The surface the binder covered had two parts: a hydrophobic face of leucine and aromatic side chains, and an adjoining groove lined by exposed strand edges. It belonged to a peptidase S24/S26A/S26B/S26C domain-containing protein from unclassified Gammaproteobacteria, and the sequence used may be just one domain. Every structure and binding outcome here was computed, and none was measured.

Target sequence: MLNLFQVSGVSMMPSYKPRQYVLSFASRNIKKDDVIVFKDSKNEKFIKRVSWVNNEKFKVQSDNKNYPSVILGKVLETKDIIGKVIFKF

Starting binder, a 68-residue minibinder: MLSEEERERRAKFEQVVDEVEARLERFARESRHLSPEERRRQAERLSRELAEMAERILGRRAPAVRAQ

A model of the two together, with the target as the first chain:
Amino acid sequence: MLNLFQVSGVSMMPSYKPRQYVLSFASRNIKKDDVIVFKDSKNEKFIKRVSWVNNEKFKVQSDNKNYPSVILGKVLETKDIIGKVIFKF
Amino acid sequence: MLSEEERERRAKFEQVVDEVEARLERFARESRHLSPEERRRQAERLSRELAEMAERILGRRAPAVRAQ
């Protein structure tokens, strides 16, 4: 299943710019350096790069090193993954 | 009525996804023998056209994903 999102914000620059569209494929089978879309407890959607994965846990990082996010230090669960980004335009 | 609105939004997203796929397949066929620079220029044009099409079909209300 494919999903379409529009990027809001700058934490994934220069790789993903504000207002770019991304297509994601619904899969929770991720590896380090995949770019993914996942949700938080408020069902807000985020785009980030996988920095670490182990079983059903993972961590993320932002591509824009000048834009740290509170979520970067958290251990996240793969059940919250919406999909893997496969295309941008 | 809410279900019908959700179906319409899903249909519009699927329309955009289908068109993106078709345009990418055509680009792959037609750009096979282009120089790297010409391929890059045509890829940039395709990206602009896809974004304009997505904007027209979705009305600037595609679901957002936060890069925060």

The binder's two helices lay across target L2, Y21, F87 and F89. Its tail, positions 63 to 68, ran through the groove, pairing backbone to backbone with target Q6 and S8 on one side and K45 and I47 on the other. Each step was compared with the parent, the best design up to then. Below, position numbers refer to the binder, and named residues such as Y21 are the target's unless marked otherwise.

The first step combined E to L at position 55, A to V at position 62 and P to F at position 63. Predicted affinity fell, and the variant could not be placed reliably. The glutamate had hydrogen bonded to Y21, which a leucine side chain cannot do, while the alanine had touched Y21 and the proline had rested on F5. Any of the three mutations could have been responsible.

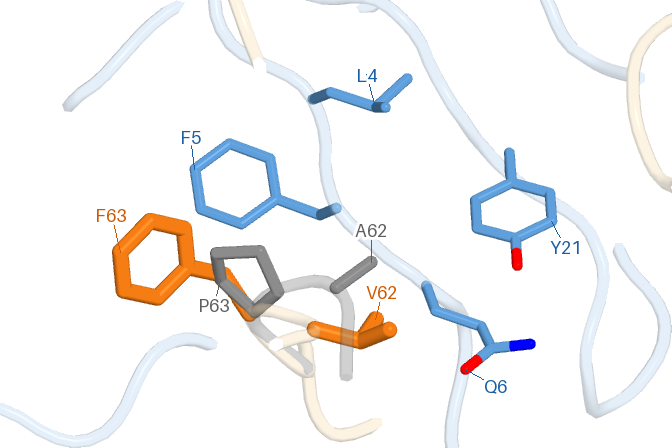
P to F at position 63 and A to V at position 62 near target F5, Q6 and Y21, with old side chains gray, new ones orange and target residues blue. These views use one predicted model apiece and draw its polar contacts as dashes; only those that persist from model to model count as bonds in the text.

Next came R to V at position 10, A to N at position 54 and V to W at position 65. Computed binding went down sharply, with no trustworthy model of the complex. The arginine had made no lasting contact, but the alanine had lain against Y21 and the valine had sat among F5, V7, V37, K45, F46 and I47. Tryptophan was plausibly too big for that pocket, though it was never tested alone.

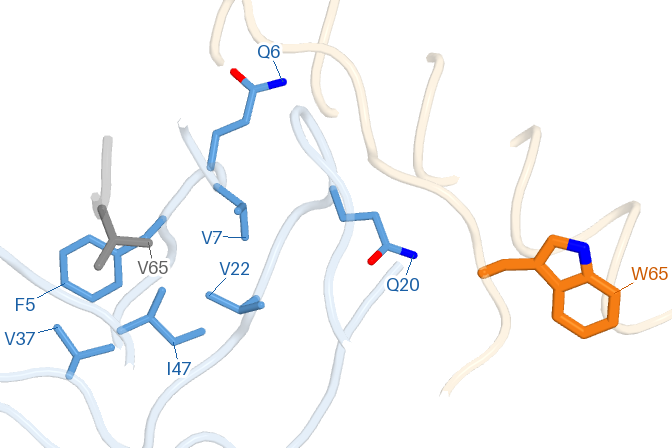
V to W at position 65, overlaid on the parent's pose, with target F5, V7, V37 and I47.

V to L at position 17, L to Y at position 24 and L to F at position 58 were together predicted to be neutral. The new leucine kept L2, the tyrosine reached beyond F87 to L23 and I86, and the phenylalanine met L4 and Y21. Meanwhile the tail lost some packing on F5 and F46, so the extra bulk may have merely traded one set of contacts for another.

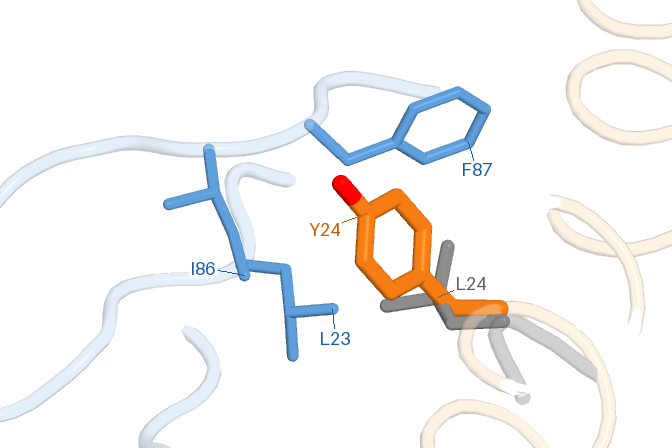
L to Y at position 24 beside target L23, I86 and F87, with the old binder overlaid on the new pose.

E to L at position 55 returned, now with P to R at position 63, and the pair was disfavored by the calculation. Again no dependable pose emerged. Both this step and the first removed the hydrogen bond to Y21 and the proline on F5, so the two losses could not be told apart.

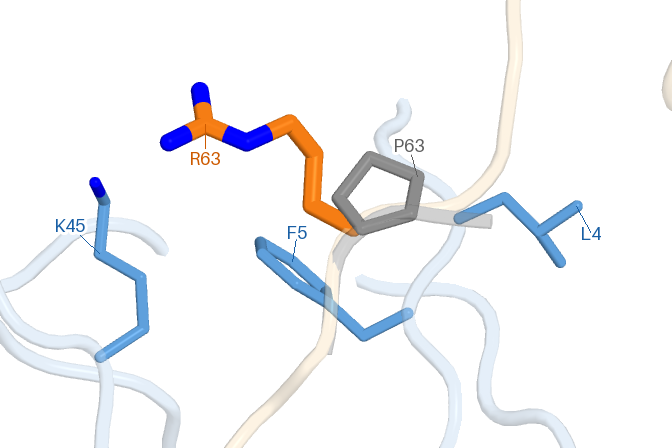
P to R at position 63 near target L4, F5 and K45.

With V to I at position 17, S to R at position 47 and E to D at position 55, predicted affinity rose markedly, and this variant became the parent. Isoleucine added L4 to the existing contact with L2. Arginine, whose long side chain can lie along aromatic rings, reached F87 and F89 where serine had found no steady partner. The shorter aspartate kept the hydrogen bond to Y21 and also packed against it. A closer fit at the edges of the hydrophobic face seemed a reasonable explanation, with the credit shared.

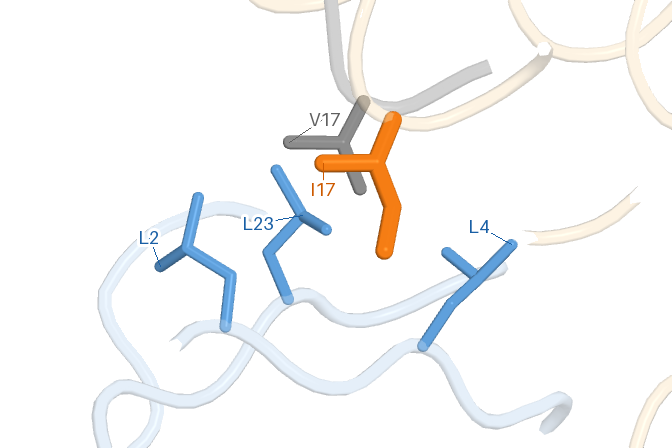
V to I at position 17 with target L2, L4 and L23.

Q to N at position 68 left computed binding essentially unchanged. The terminal residue still hydrogen bonded to S11 and K48, and now to S69 too. These bonds involved the backbone, which probably explained why a shorter side chain mattered so little.

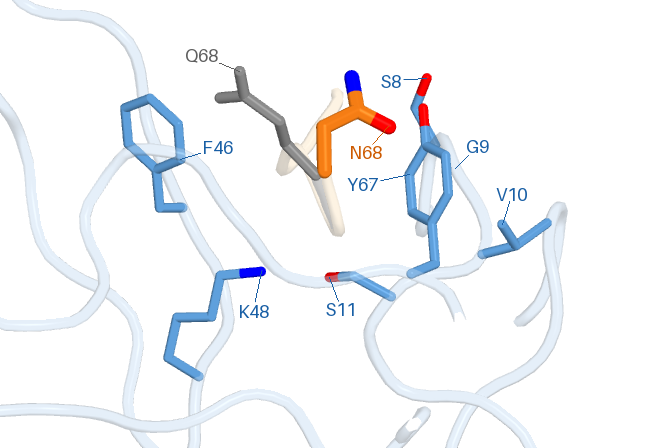
Q to N at position 68 among target S11, F46, K48 and Y67.

The following step, R to A at position 47, A to V at position 54 and A to G at position 64, was predicted to be deleterious. Alanine at 47 kept F89 but let go of F87, as did binder V20 and L50. Valine at 54 added L4 and F89 to its Y21 contact, while position 64 only grazed the target before and after. The thinner coverage of F87 may have outweighed the new packing.

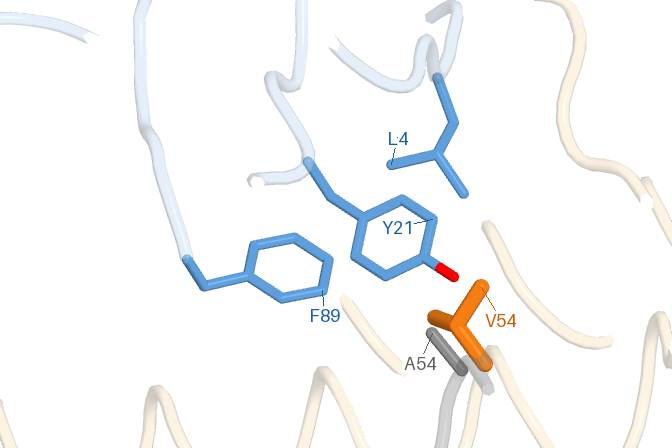
A to V at position 54 with target L4, Y21 and F89.

V to Y at position 20, on its own, was expected to give a much weaker binder. The valine had nestled against L23, F87 and F89. Tyrosine retained the phenylalanines but lost L23, and the first helix rearranged its contacts: binder V16 and I17 came off L4, and binder I17 swapped L2 for F87. I inferred that the ring was too large for this central site and displaced the helix.

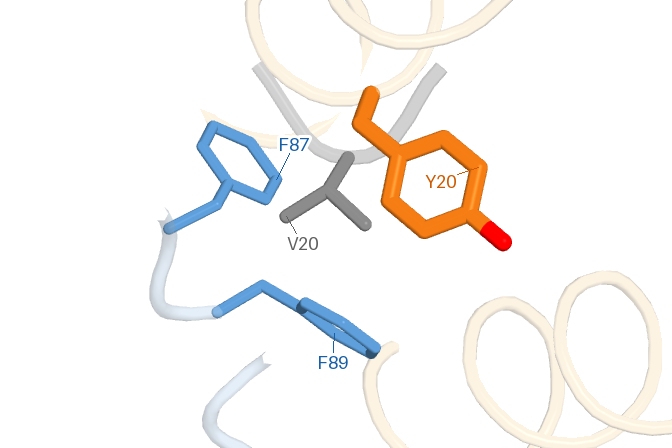
V to Y at position 20 against target F87 and F89, with the old binder overlaid on the new pose.

E to L at position 21 together with L to V at position 58 was favored by the calculation, and both were carried forward. Position 21 still lay on L2, but now offered that leucine a hydrocarbon partner in place of a charged one. Position 58 went from brushing L4 and Y21 to brushing only Y21. The better match at L2 was the more obvious explanation, although it was not isolated.

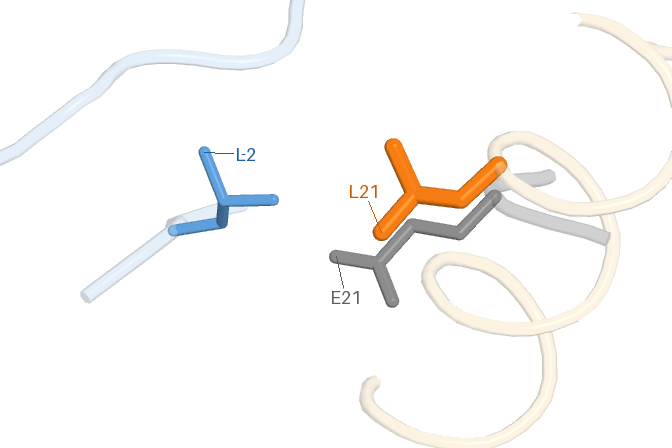
E to L at position 21 next to target L2.

Computed binding went up with F to S at position 13, which was also kept. The phenylalanine had made no consistent contact with the target, whereas the serine touched L4. Removing the ring may have let the helix settle closer, but so modest a contact did not fully explain the gain.

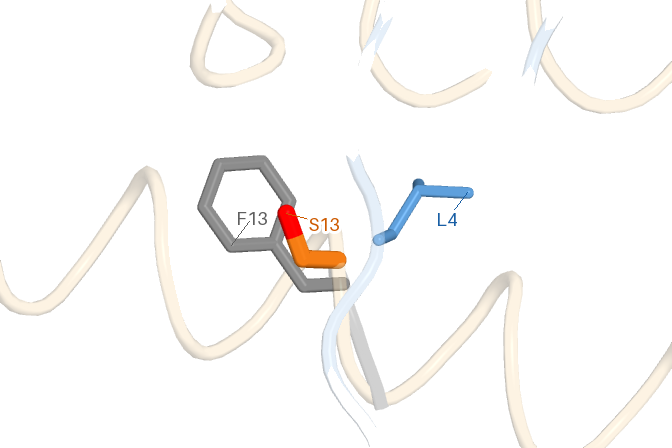
F to S at position 13 next to target L4.

V to A at position 65 was predicted to be neutral and was not retained. Alanine gave up V7, V37, K45 and F46, yet still touched F5 and I47 and kept the backbone bonds to Q6 and S8. Apparently the pocket did not need to be full so long as the strand stayed paired.

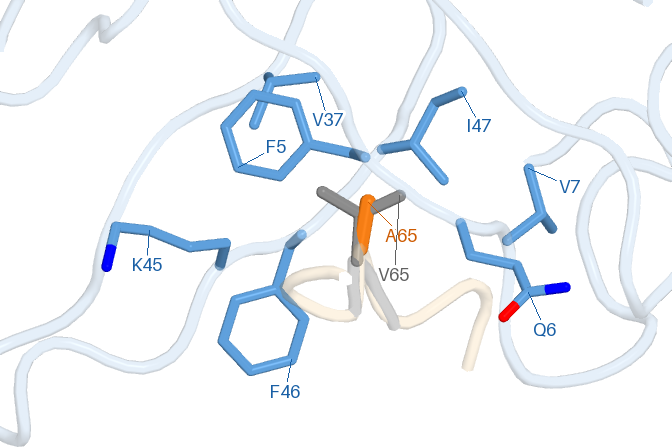
V to A at position 65 amid target F5, V7, V37, K45, F46 and I47.

When V to A at position 65 was joined by E to Q at position 14 and A to Q at position 64, predicted affinity rose, and all three entered the parent. Glutamine at 64 formed a hydrogen bond to Q6, which alanine had only skimmed. Position 65 packed on F5, V37 and I47, and position 14 stayed clear of the target. Since the mutation at 65 had been neutral alone, the gain probably involved the glutamines, with the new hydrogen bond the visible candidate.

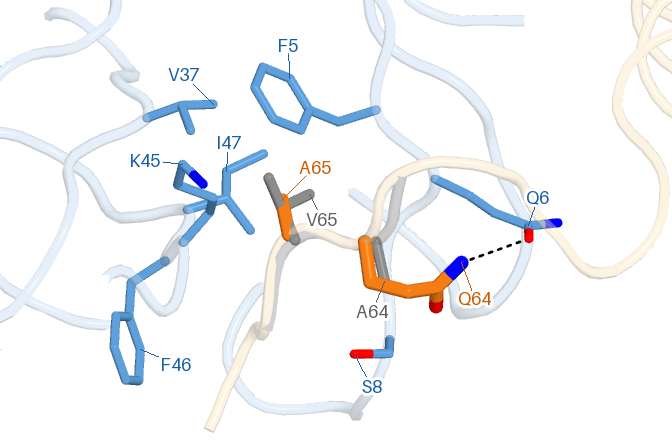
V to A at position 65 and A to Q at position 64 with target F5, Q6, S8, V37 and I47.

A variant carrying V to I at position 58, P to S at position 63 and A to G at position 65 was expected to be a weaker binder. Isoleucine lost Y21, serine lost both F5 and the backbone bond to Q6, and glycine packed on nothing. Binder A67 now paired with Q6, while binder R66 lost its salt bridge to E44 and its backbone bond to K45. The tail seemed to have slipped out of register, perhaps because it was more flexible and lacked a hydrophobic anchor.

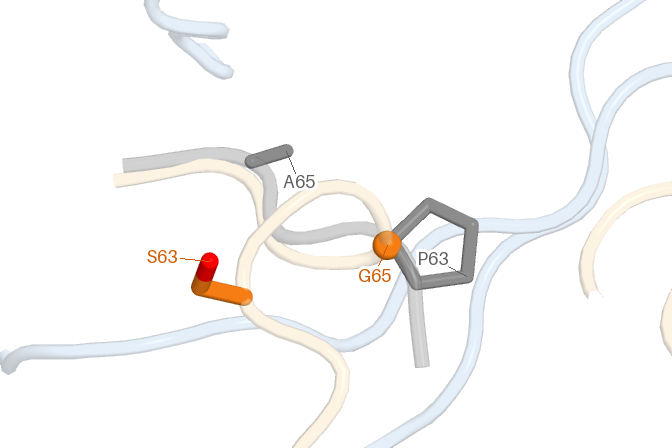
A to G at position 65 and P to S at position 63, with the old binder overlaid on the new pose and no target residue near enough to draw.

V to I at position 16, I to E at position 17 and D to E at position 55 were strongly disfavored by the calculation, which gave no convincing pose. In the parent, position 16 had touched L4, position 17 had covered L2, N3 and L4, and position 55 had engaged Y21. Glutamate at 55 had been compatible with the starting complex, so I most suspected the charge placed against the leucines by position 17.

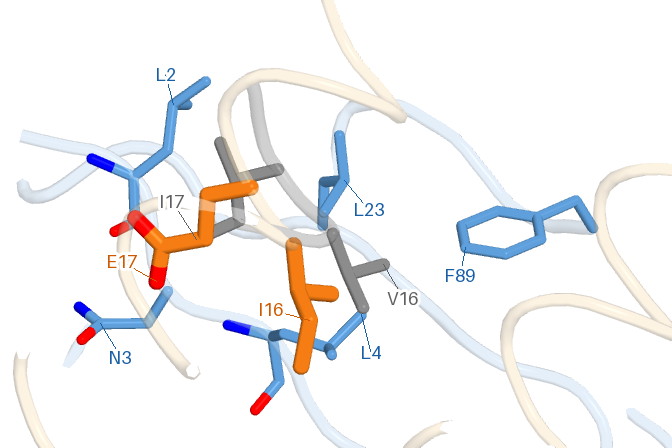
I to E at position 17 and V to I at position 16, overlaid on the parent's pose, near target L2, N3 and L4.

Predicted affinity held level with A to T at position 54, Q to R at position 64 and A to V at position 65. Threonine kept Y21 but not F89, arginine lost the hydrogen bond to Q6, and valine refilled its pocket. Either these effects offset one another or each was small; the Q6 side-chain bond was evidently dispensable in this combination.

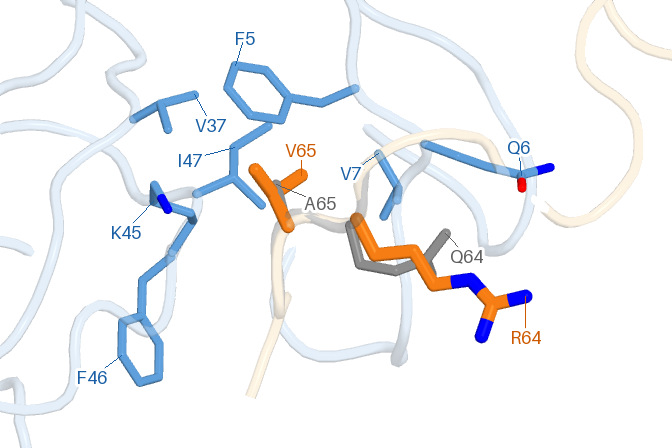
A to V at position 65 and Q to R at position 64 with target F5, Q6, V7, V37 and I47.

I to V at position 17 plus P to L at position 63 made no real difference to computed binding. Valine withdrew from N3 and L4 but held L2, and leucine reproduced the proline's packing on F5 and backbone bond to Q6. Proline itself was therefore not essential, and isoleucine at 17 looked unlikely to explain the earlier large gain alone.

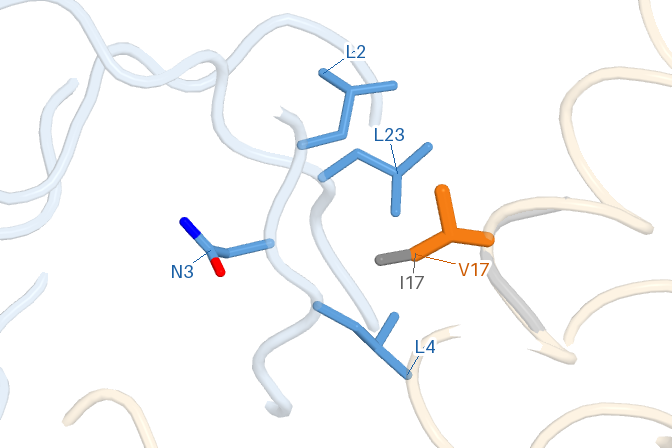
I to V at position 17 with target L2, N3, L4 and L23.

R to H at position 66 was neither favored nor disfavored by the calculation. Histidine exchanged the salt bridge to E44 for hydrogen bonds to E44 and S8, while keeping the packing on F46 and the backbone pairing with K45 and I47. A polar partner for E44 appeared to serve as well as a full positive charge.

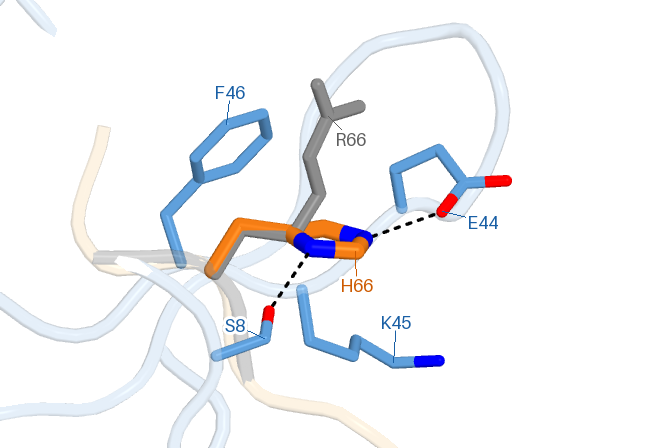
R to H at position 66 with target S8, E44, K45 and F46.

Computed binding went down with D to A at position 18, V to L at position 58 and A to S at position 65. Position 18 remained away from the target, and position 58 stayed on Y21. Serine kept F5 but lost V37, I47 and the backbone bond to S8; binder P63 left F5, and binder A67 again paired with Q6. This resembled the slip seen with glycine, suggesting that the pocket needed at least a nonpolar methyl group to hold the register.

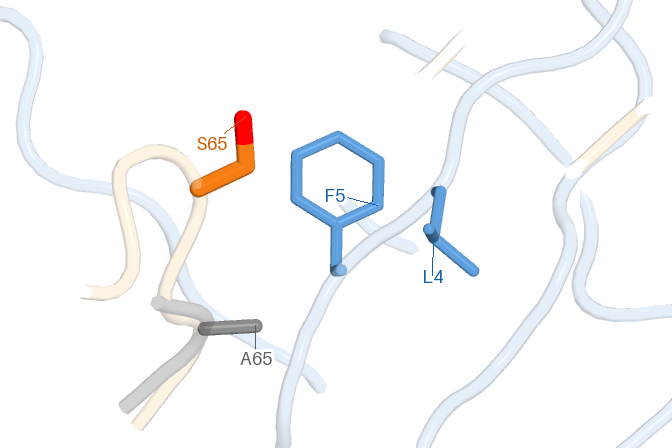
A to S at position 65 near target L4 and F5, with the old binder overlaid on the new pose.

L to M at position 50, A to G at position 54 and Q to I at position 68 were predicted to be neutral as a set. Methionine covered F87 and F89 as leucine had, while glycine lost F89 and scarcely reached Y21. Isoleucine preserved the backbone hydrogen bonds to S11, K48 and S69 and added packing on F46, which may have compensated.

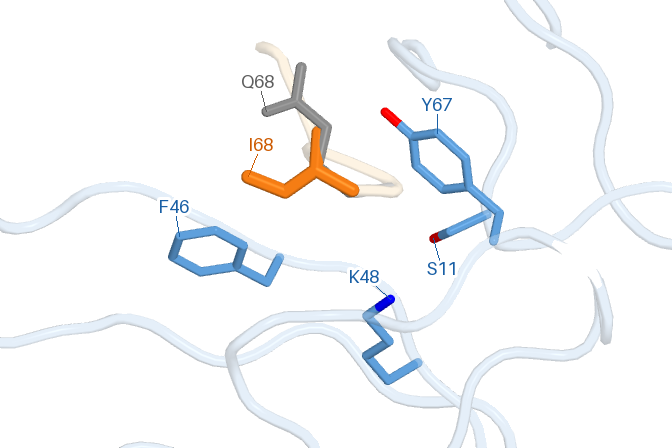
Q to I at position 68 with target S11, F46, K48 and Y67.

The best design overall was the one made in the twelfth step. It had a confidently modelled interface and was expected to be a much stronger binder than the start. Its mutations had left it with binder S13, Q14, I17, L21, R47, D55, V58, Q64 and A65.

Final binder: MLSEEERERRAKSQQVIDEVLARLERFARESRHLSPEERRRQAERLRRELAEMADRIVGRRAPQARAQ

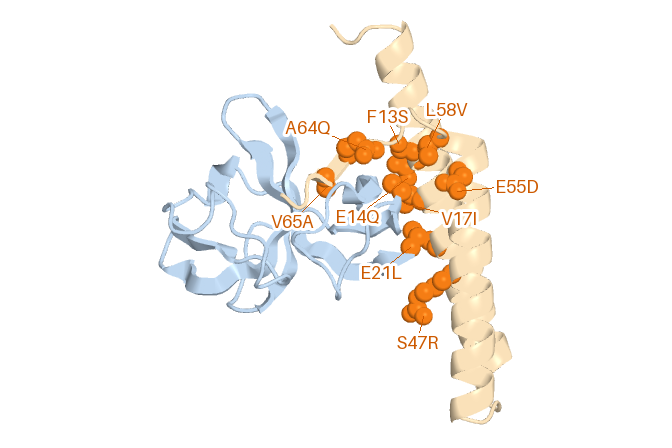
The final complex, with the target pale blue, the binder pale orange and side chains that differ from the start as orange spheres.

On the target's hydrophobic face, the predictions favored aliphatic side chains of moderate size: positions 16, 17 and 21 over L2 and L4, and positions 20, 24 and 50 over F87 and its neighbors. They preferred valine to tyrosine at 20 and serine to phenylalanine at 13. Arginine at 47 against F89 and aspartate at 55 bonded to Y21 belonged to the most beneficial combination, whereas variants with glutamate at 17 or leucine at 55 fared poorly, always alongside other mutations.

In the groove, the predictions favored above all a tail that stayed in register, its backbone bonded to Q6, S8, S11, K45 and I47. That went with proline or leucine at 63 on F5, alanine or valine at 65, and arginine or histidine at 66 facing E44. Glutamine at 64 offered a possible bonus at Q6, and the side chain at 68 was forgiving. Position 65 called for the most care: tryptophan, glycine and serine each appeared only in disfavored variants, pointing to a small nonpolar side chain as the best fit for that pocket.